# Fitting a minibinder to a Holdemania sugar transporter subunit

How can one small protein cover exposed hydrophobic side chains while satisfying the polar and positively charged groups around them? That is the problem posed by this site on subunit IIB of a PTS mannose/fructose/sorbose transporter from Holdemania. Every structure and binding outcome here comes from computation rather than experiment.

Target sequence: MIKLIRSDDRLIHGQCVTQIVKLYAIQHILVIDDFTATNPFLKRIFEKAVPSNITAEALTFDQAISAARKAVDNEVSTLILMKTPLVMQRLLEAVEDLPKDLNIASLAAGQDRTAVTKYAYLTPQEISAVKQMSEDGVHIWFRLIPTSPCTEWDSIKMNY

Starting binder, 64 residues: PEWLKADPHIIDVFFEELKGYTKELLENASPEEIAKQLKIAGEIYESFKKNYEDDVEFAKEEAQ

Structure prediction before any mutation:
């Protein structure tokens, strides 16, 4: 069962492995990131850094399609992590029964990025993807950690 | 805060894995490949360090 789908450009991070995992009773973490999945050093760090009662795996996008389909139907409480909302848009196209709910946590400031929240700076392409997903019925909400303020996309979408 | 300790733990795991990874590279890779992979490892470390520094700042703001 997929309990949360989260975009966080830090992937596995201190806030994730403590607060998010506890709140959602996560048993398994799927990290969807081509670089992480193909760099054996980084892959092993993420797989070892999680609490001992939790498993993690880093997958390329192509590998993640079958893993996400299994997580939809199995009894393993699963967190899906990705670096950008663009990955969610692709995943929704490939996995029919994927939950239509996306948490956006952190997207660091940079060139050609707009501050949507204090912690989430989106490119024009990312904003366009969020708009399209929302129009397609995806619940999109911005929150860094469970104790942070939550900003609903529906509450701010008129500004974009 | 307990959650803040998770970032130093990730960094500790980084250095434990680096020891093994360096040994594998020395046994199996050219000098050029070793230099490339150690540069990438340095970039990964800087990312983890930044995550910890950002979490420290976030924790200070929450304690306001």
């Amino acid at each position: 069962m997929i309990k949360l789908i989260r975009s966080d450009d830090r992937l596995i991070h201190g806030q994730c492995v403590t607060q998010i995992v506890k709140l959602y009773a996560i048993q398994h973490i799927l990290v969807i990131d081509d670089f992480t999945a193909t760099n054996p050093f980084l892959k092993r760090i993420f797989e070892k850094a999680v609490p001992s009662n939790i498993t993690a795996e880093a997958l390329t996008f192509d590998q993640a399609i079958s893993a996400a389909r299994k997580a939809v139907d199995n009894e393993v409480s699963t967190l899906i992590l990705m670096k950008t909302p663009l990955v969610m848009q692709r995943l929704l196209e490939a996995v029919e029964d994927l939950p239509k709910d996306l948490n956006i946590a952190s997207l660091a400031a940079g060139q050609d990025r707009t501050a949507v929240t204090k912690y989430a700076y989106l490119t024009p392409q990312e904003i366009s993807a969020v708009k399209q997903m929302s129009e397609d019925g995806v619940h999109i909400w911005f929150r860094l950690i469970p104790t942070s303020p939550c900003t609903e996309w529906d509450s701010i979408k008129m500004n974009y | 805060p307990e959650w803040l300790k998770a970032d130093p733990h990730i960094i500790d795991v980084f250095f434990e894995e680096l020891k093994g990874y360096t040994k594998e590279l020395l046994e199996n890779a050219s000098p050029e490949e070793i230099a490339k992979q150690l540069k990438i490892a340095g970039e990964i470390y800087e990312s983890f360090k930044k995550n910890y520094e950002d979490d420290v700042e976030f924790a200070k703001e929450e304690a306001q």

Each candidate is made from the working design, the best one so far. Residues belong to the binder unless labelled as the target's.

## The Gly14 region and its flanks

Problem: H9F replaces a histidine touching target Ala49, and F58L a ring against target Tyr119, Leu144 and Ile145. Is this candidate predicted to retain less affinity than the starting design?

Solution: No, it is predicted to retain about the same, and the starting design stays. Phe9 still meets target Ala49, while Leu58 keeps target Leu144 and Ile145, suggesting that leucine can cover enough of this hydrophobic patch.

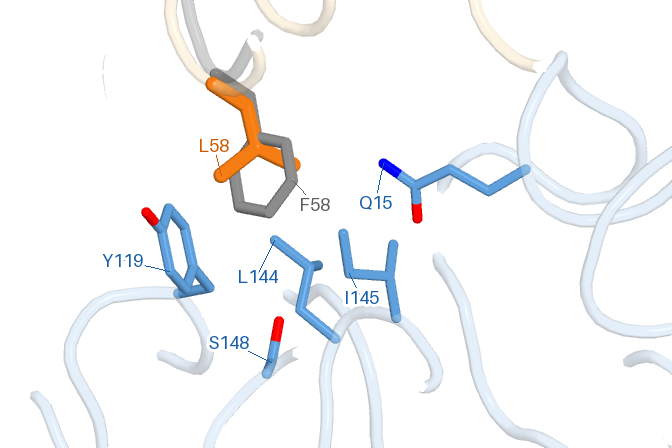
F58L, with the old side chain gray, the new one orange, and target residues including Tyr119, Leu144 and Ile145 blue. Throughout, dashed lines are the polar contacts of just the one model drawn; only those that persist from model to model count as bonds in the text.

Problem: Ala6 rests on target Gly14, whose backbone hydrogen-bonds to Asp7. Do A6Y and D7L strengthen predicted binding?

Solution: No, modelled binding gets weaker. Tyr6 spreads over target His13, Gly14, Val17 and Ala49, but Leu7 finds no steady partner. The broader coverage may not repay the lost hydrogen bond.

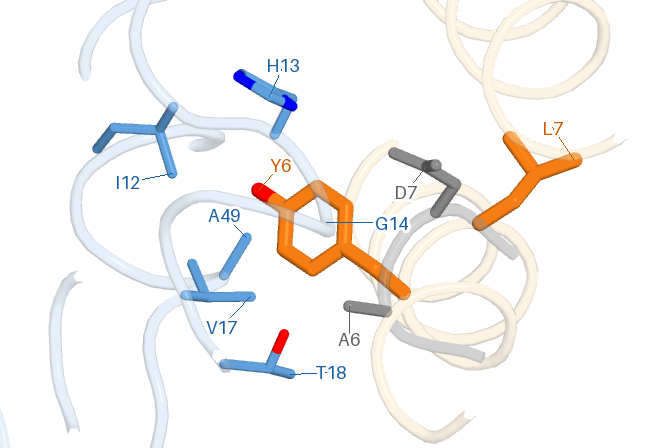
A6Y and D7L, with target His13, Gly14, Val17 and Ala49.

Problem: P8L replaces a proline with no steady target contact, and V13I enlarges a valine touching target Ile45. Does the candidate gain or lose predicted affinity?

Solution: It gains predicted affinity and becomes the working design. Ile13 spans target Ile45, Lys48 and Ala49, and Glu24 gains a salt bridge to target Arg44. Leu8 stays off the interface. Fuller packing or a helix freed of proline could be responsible.

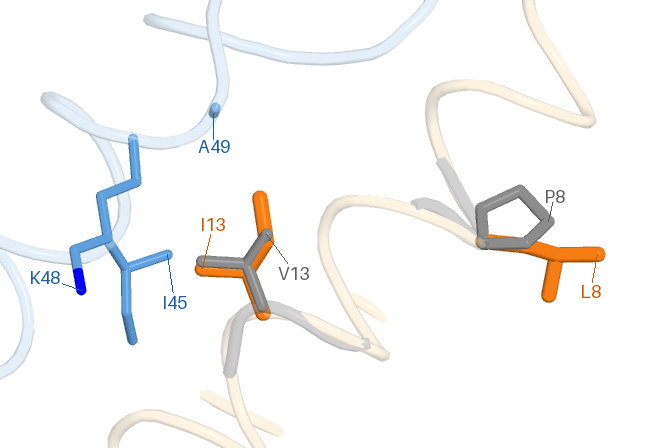
V13I and P8L, with target Ile45, Lys48 and Ala49.

## The surface under the second helix

Problem: E24D shortens the partner of target Arg44, and I44V trims a contact with target Phe41 and Leu42. D55Y replaces an acid bonded to target Arg10 and Gln15. Is less affinity expected?

Solution: Yes, far less is expected. No reliable binding arrangement emerges, so there are no contacts to explain the result. Exchanging a small acid for a neutral ring beside arginine is one plausible cause.

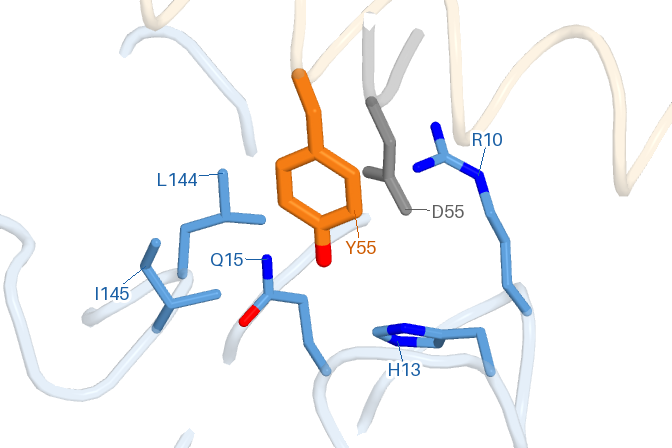
D55Y, with target Arg10, His13 and Gln15.

Problem: Glu2 touches target Thr18, and Asp55 pairs with target Arg10. Do E2D and D55E strengthen predicted binding?

Solution: No, computed binding stays about the same, and neither change is kept. Asp2 adds bonds to target Gln19 and Lys22. Glu55 keeps the salt bridge and hydrogen-bonds to target His13 and the Gln15 backbone. Either acid seems workable at these positions.

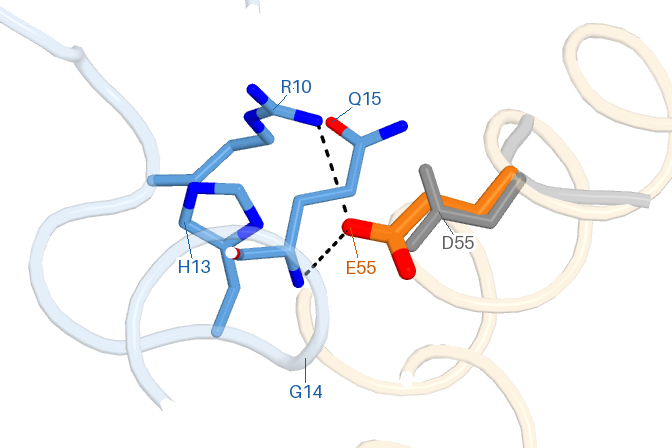
D55E, with target Arg10, His13 and Gln15.

Problem: L18M and A41F alter residues lying against target Phe41, while F58I replaces the ring on target Tyr119, Leu144 and Ile145. Is predicted affinity gained or lost?

Solution: Predicted affinity is lost. Both new neighbours of target Phe41 still touch it, but Ile58 misses target Ile145 and the Glu24 salt bridge disappears. Extra bulk at binder position 41 or poorer fit at 58 may contribute.

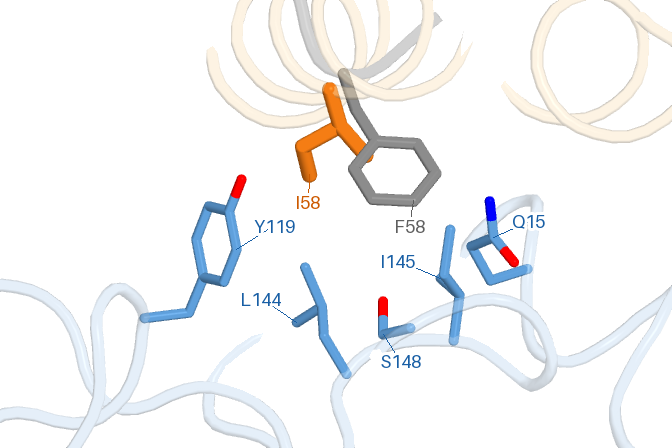
F58I, with target Tyr119, Leu144 and Ile145.

Problem: Gln37 grazes target Asn39, Asp55 bonds to target Arg10 and Gln15, and Phe58 covers the patch around target Leu144. Is a candidate with Q37R, D55Y and F58Y predicted to retain less affinity?

Solution: Yes, predicted affinity falls sharply, and the binder cannot be placed with confidence. Both candidates carrying D55Y behave this way, which casts suspicion on it without isolating it.

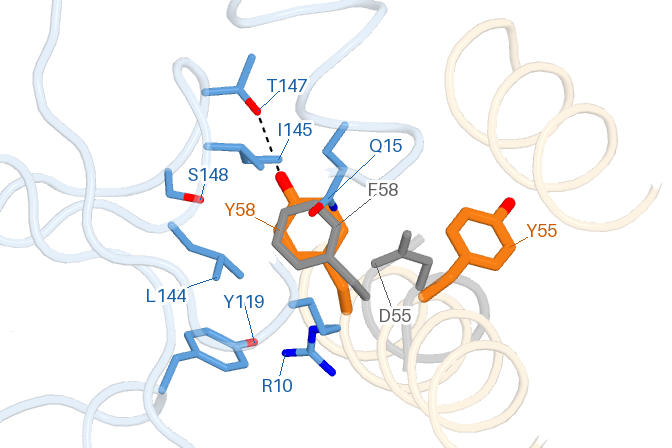
F58Y and D55Y, with target Arg10, Gln15, Tyr119 and Leu144.

Problem: Ala41 sits against target Phe41, and Glu62 only brushes target Thr147. Do A41W and E62K strengthen predicted binding?

Solution: No, modelled binding weakens. Trp41 reaches the same partner as alanine, Lys62 hydrogen-bonds to the backbone of target Thr147, and Glu24 loses its salt bridge. As with A41F, a large ring may be awkward here.

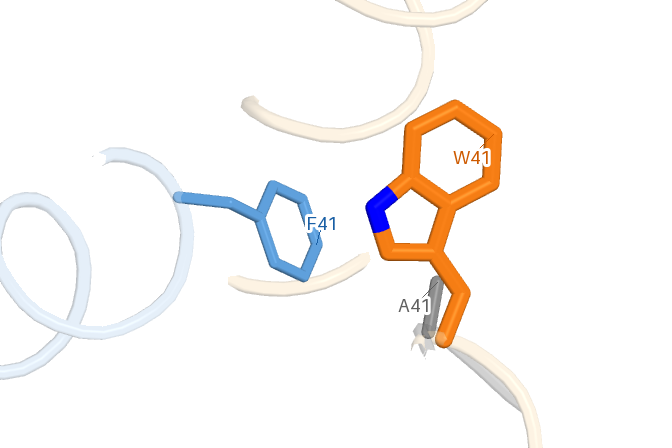
A41W, with target Phe41.

## The surface under the first helix

Problem: D7A replaces the backbone partner of target Gly14. E17V replaces an acid paired with target Arg44 and Lys48, and E24S another paired with that arginine. Does predicted affinity rise or fall?

Solution: Predicted affinity falls steeply. Val17 keeps packing, but Ala7 scarcely reaches the target and Ser24 has no lasting contact. Although Glu16 picks up target Lys48, removing three acids probably costs too much polar bonding.

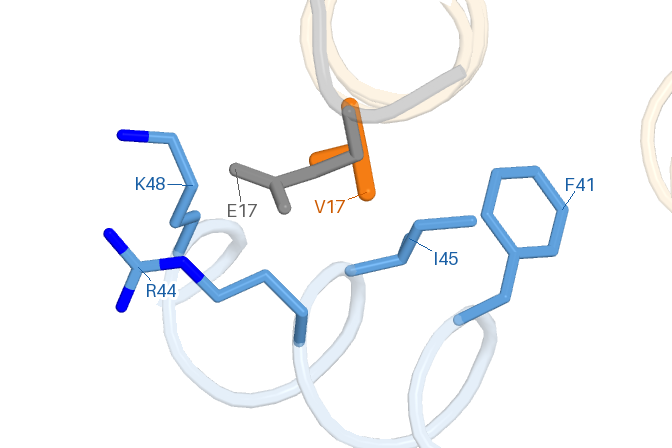
E17V, with target Phe41, Arg44, Ile45 and Lys48.

Problem: Glu2 touches target Thr18, Asp7 bonds to target Gly14, and Ile13 spans target Ile45, Lys48 and Ala49. Do E2D, D7N and I13T leave less predicted affinity?

Solution: Yes, less is predicted. Asp2 pairs with target Lys22 and Asn7 preserves the backbone hydrogen bond, but Thr13 reaches only target Ile45. The smaller, more polar threonine is the likeliest cost.

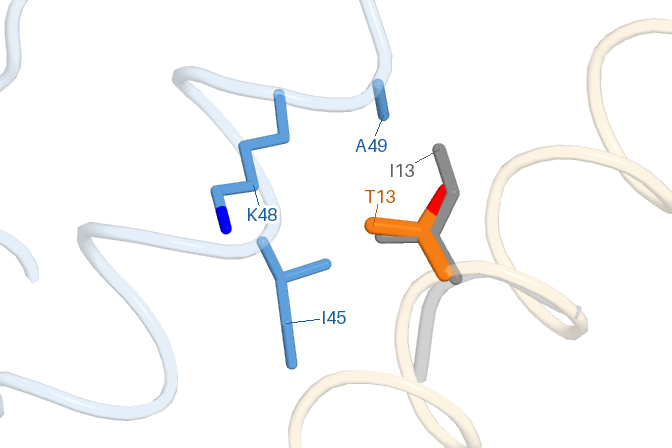
I13T, with target Ile45, Lys48 and Ala49.

Problem: Leu18 touches target Phe41, Glu24 pairs with target Arg44, and Ile44 meets target Phe41 and Leu42. Do L18E, E24G and I44F strengthen predicted binding?

Solution: No, computed binding is much weaker. Phe44 adds target Phe35, but Glu18 puts a charge against target Phe41 and Gly24 loses contact. Burying an acid and loosening the helix with glycine could both hurt.

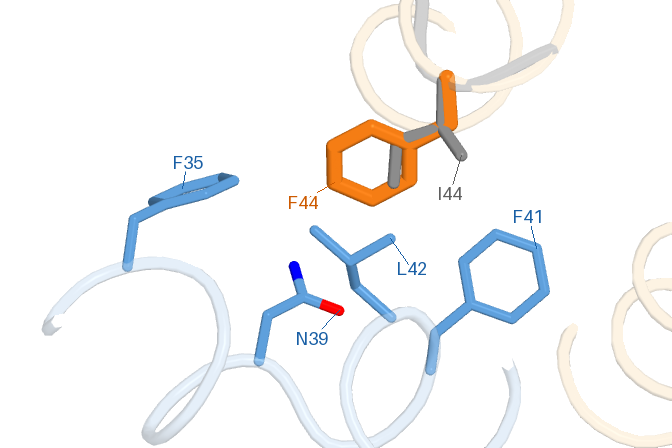
I44F, with target Phe35, Phe41 and Leu42.

Problem: W3Y changes the ring on target Gly14, Gln15 and Gln19, while K19P and L26K alter residues without steady target contacts. Does the candidate gain or lose predicted affinity?

Solution: It gains predicted affinity, and all three changes enter the working design. Tyr3 keeps the same partners. Glu17 gains packing against target Arg44, as does Phe48 against target Leu42, while Ile44 leaves target Phe41. The Glu24 salt bridge goes, so it appears dispensable. These shifts do not clearly explain the gain, especially as proline usually disrupts helices.

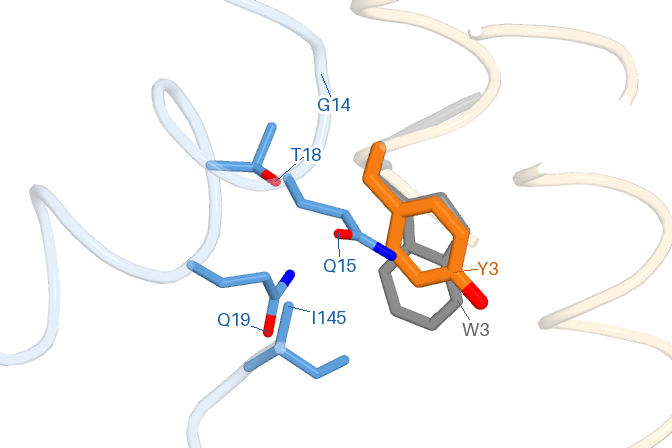
W3Y, with target Gly14, Gln15 and Gln19.

## Around target Arg44 and Lys48

Problem: E17S replaces the acid bridging target Arg44 and Lys48, and E61Y one bonded to target Lys118 and Tyr119. Is the candidate expected to retain less affinity?

Solution: Yes, it is expected to retain less. Ser17 touches only target Phe41, and Tyr61 merely skims the former partners. A new hydrogen bond from Glu62 to target Thr147 apparently cannot replace the salt bridges.

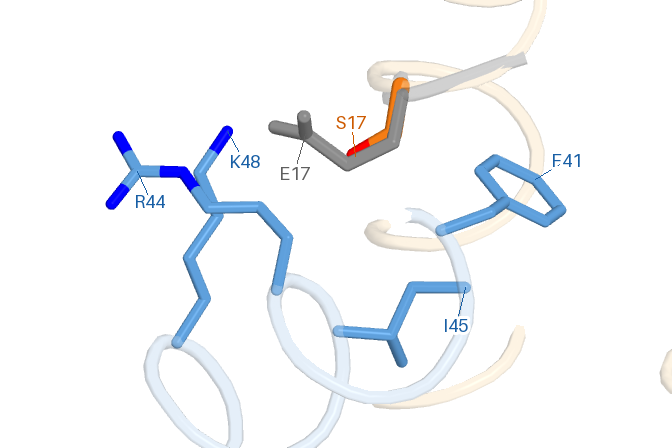
E17S, with target Phe41, Arg44 and Lys48.

Problem: Glu17 bridges target Arg44 and Lys48, Phe48 lies on target Leu42, Ile45 and Phe46, and Phe58 covers the patch around target Leu144. Do E17F, F48Y and F58Q strengthen predicted binding?

Solution: No, predicted binding gets weaker. Phe17 packs without salt bridges, Tyr48 loses target Leu42, and Gln58 hydrogen-bonds to target Tyr119 but leaves target Leu144. Lost charge pairing and thinner hydrophobic coverage may both matter.

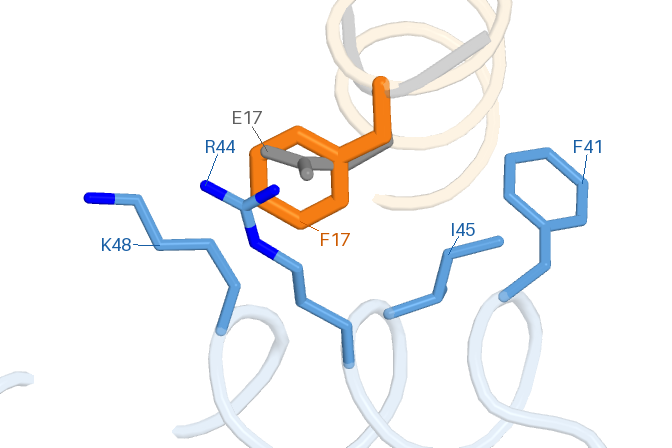
E17F, with target Phe41, Arg44, Ile45 and Lys48.

Problem: F14K replaces a ring against target Phe41 and Ile45, and E17F the acid paired with target Arg44 and Lys48. Is predicted affinity gained or lost?

Solution: Predicted affinity is lost. Both positions keep their packing partners, and Gln37 gains a hydrogen bond to target Asn39. However, the salt bridges vanish and Lys14 brings charge onto a hydrophobic surface, both probably unfavorable.

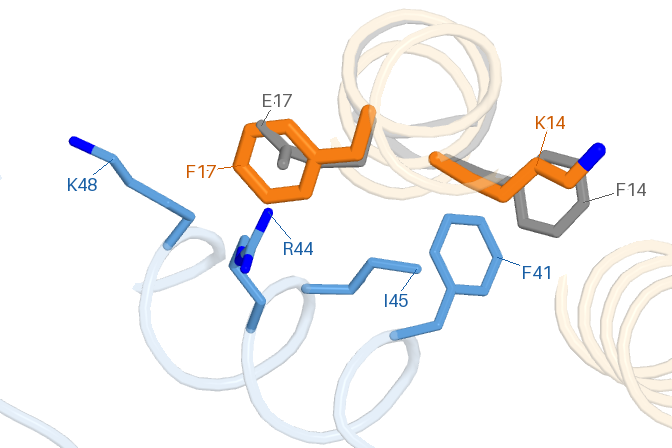
E17F and F14K, with target Phe41, Arg44, Ile45 and Lys48.

## The hydrophobic ridge and its edges

Problem: Glu17, Leu18 and Tyr21 all meet target Phe41, with Glu17 also making its salt bridges. Do E17Y, L18Y and Y21S leave less predicted affinity?

Solution: Yes, far less is predicted. Tyr17 lies against target Arg44 and Lys48, but none of the new residues holds target Phe41, and Ala41 loses it too. Uncovering that ring likely compounds the loss of charge pairing.

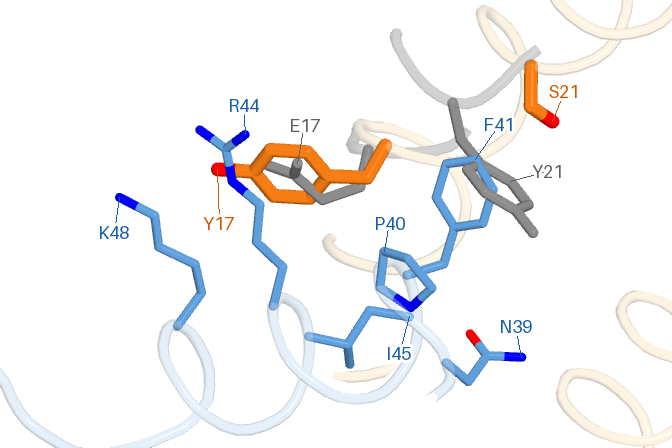
E17Y and Y21S, with target Phe41, Arg44 and Lys48.

Problem: Leu18 touches target Phe41, Phe48 covers target Leu42, Ile45 and Phe46, and Phe58 meets target Tyr119, Leu144 and Ile145. Do L18Q, F48H and F58M strengthen predicted binding?

Solution: No, modelled binding weakens. Gln18 keeps its partner, His48 makes only glancing contact, and Met58 settles on target Gln15 and Ile145. Reduced hydrophobic burial is a reasonable explanation.

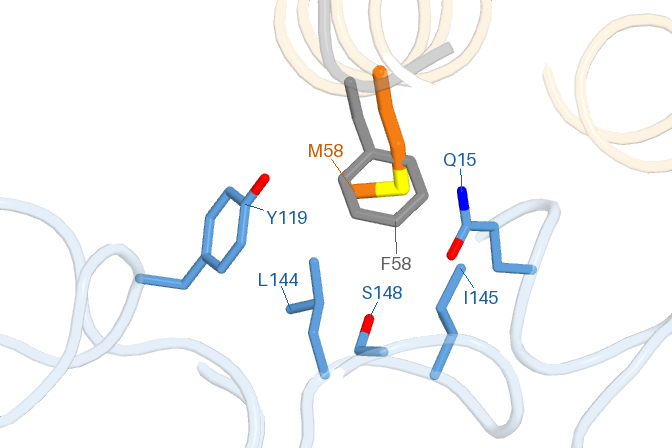
F58M, with target Gln15, Tyr119, Leu144 and Ile145.

Problem: H9R alters a histidine that now lacks a steady partner, and Y21R a ring on target Phe41. Does the candidate gain or lose predicted affinity?

Solution: Neither; predicted affinity is about unchanged, and the working design stays. Arg9 hydrogen-bonds to the backbone of target Ala49. Arg21 still meets target Phe41, its long side chain perhaps standing in for the ring.

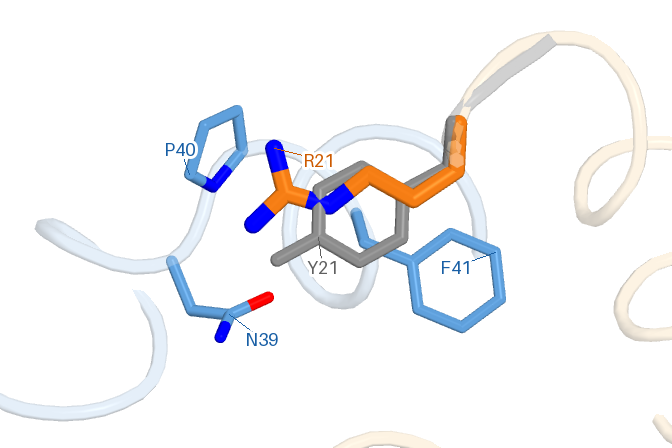
Y21R, with target Asn39, Pro40 and Phe41.

Problem: Ala6 rests on target Gly14, Phe48 covers target Leu42, Ile45 and Phe46, and Asp55 bonds to target Arg10 and Gln15. Is less affinity expected with A6I, F48N and D55G?

Solution: Yes, less is expected. Ile6 adds target Val17, but Asn48 and Gly55 both disengage, and Glu2 loses its salt bridge to target Lys22. The added packing probably cannot offset those losses.

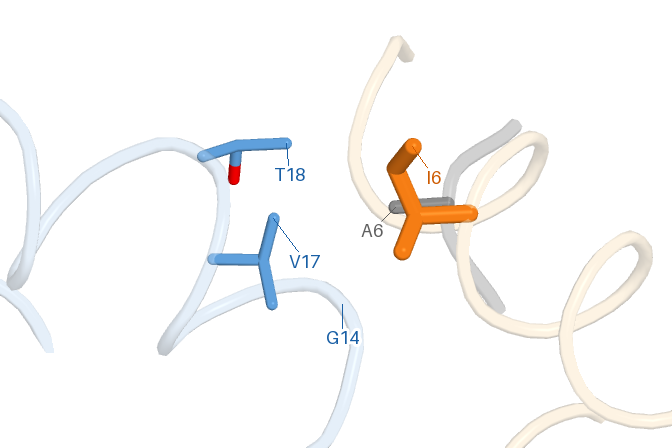
A6I, with target Gly14, Val17 and Thr18.

## The whole interface

The best design carries W3Y, P8L, V13I, K19P and L26K. It is predicted to bind far better than the start, with a confidently modelled interface, though no change is tested alone.

Final sequence: PEYLKADLHIIDIFFEELPGYTKELKENASPEEIAKQLKIAGEIYESFKKNYEDDVEFAKEEAQ

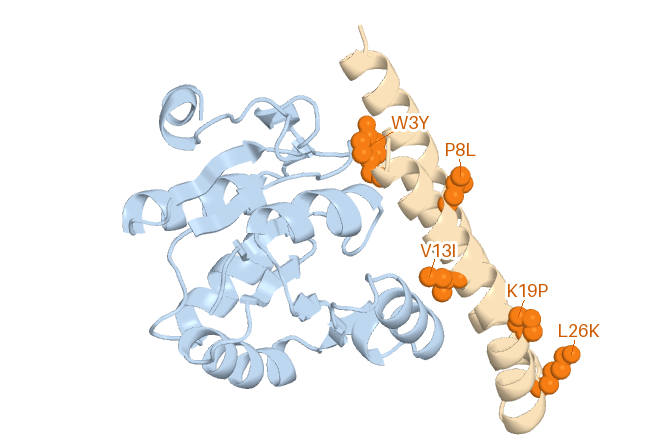
The whole final complex, with the target pale blue, the binder pale orange and side chains that differ from the start as orange spheres.

The predictions favor hydrophobic coverage of target Phe41, Leu42, Ile45 and Phe46, supplied by binder Ile13, Phe14, Leu18, Ile44 and Phe48, with a small Ala41 and a long or aromatic side chain at 21. On the flanks, they favor a ring at binder position 3 over target Gly14, Gln15 and Gln19, and phenylalanine or perhaps leucine at 58 against target Leu144 and Ile145.

They also favor acids facing the positive charges: Glu17 for target Arg44 and Lys48, aspartate or glutamate at 55 for target Arg10, and possibly Glu61 for target Lys118. Binder position 7 appears best served by a side chain that hydrogen-bonds to the backbone of target Gly14.

As far as grouped changes allow a judgment, the predictions argue against removing the acids at binder positions 17 and 55, adding large rings at 41 or 55, and putting polar or charged side chains at 13, 14, 18 or 48. Extra contacts elsewhere do not appear to make up for these losses.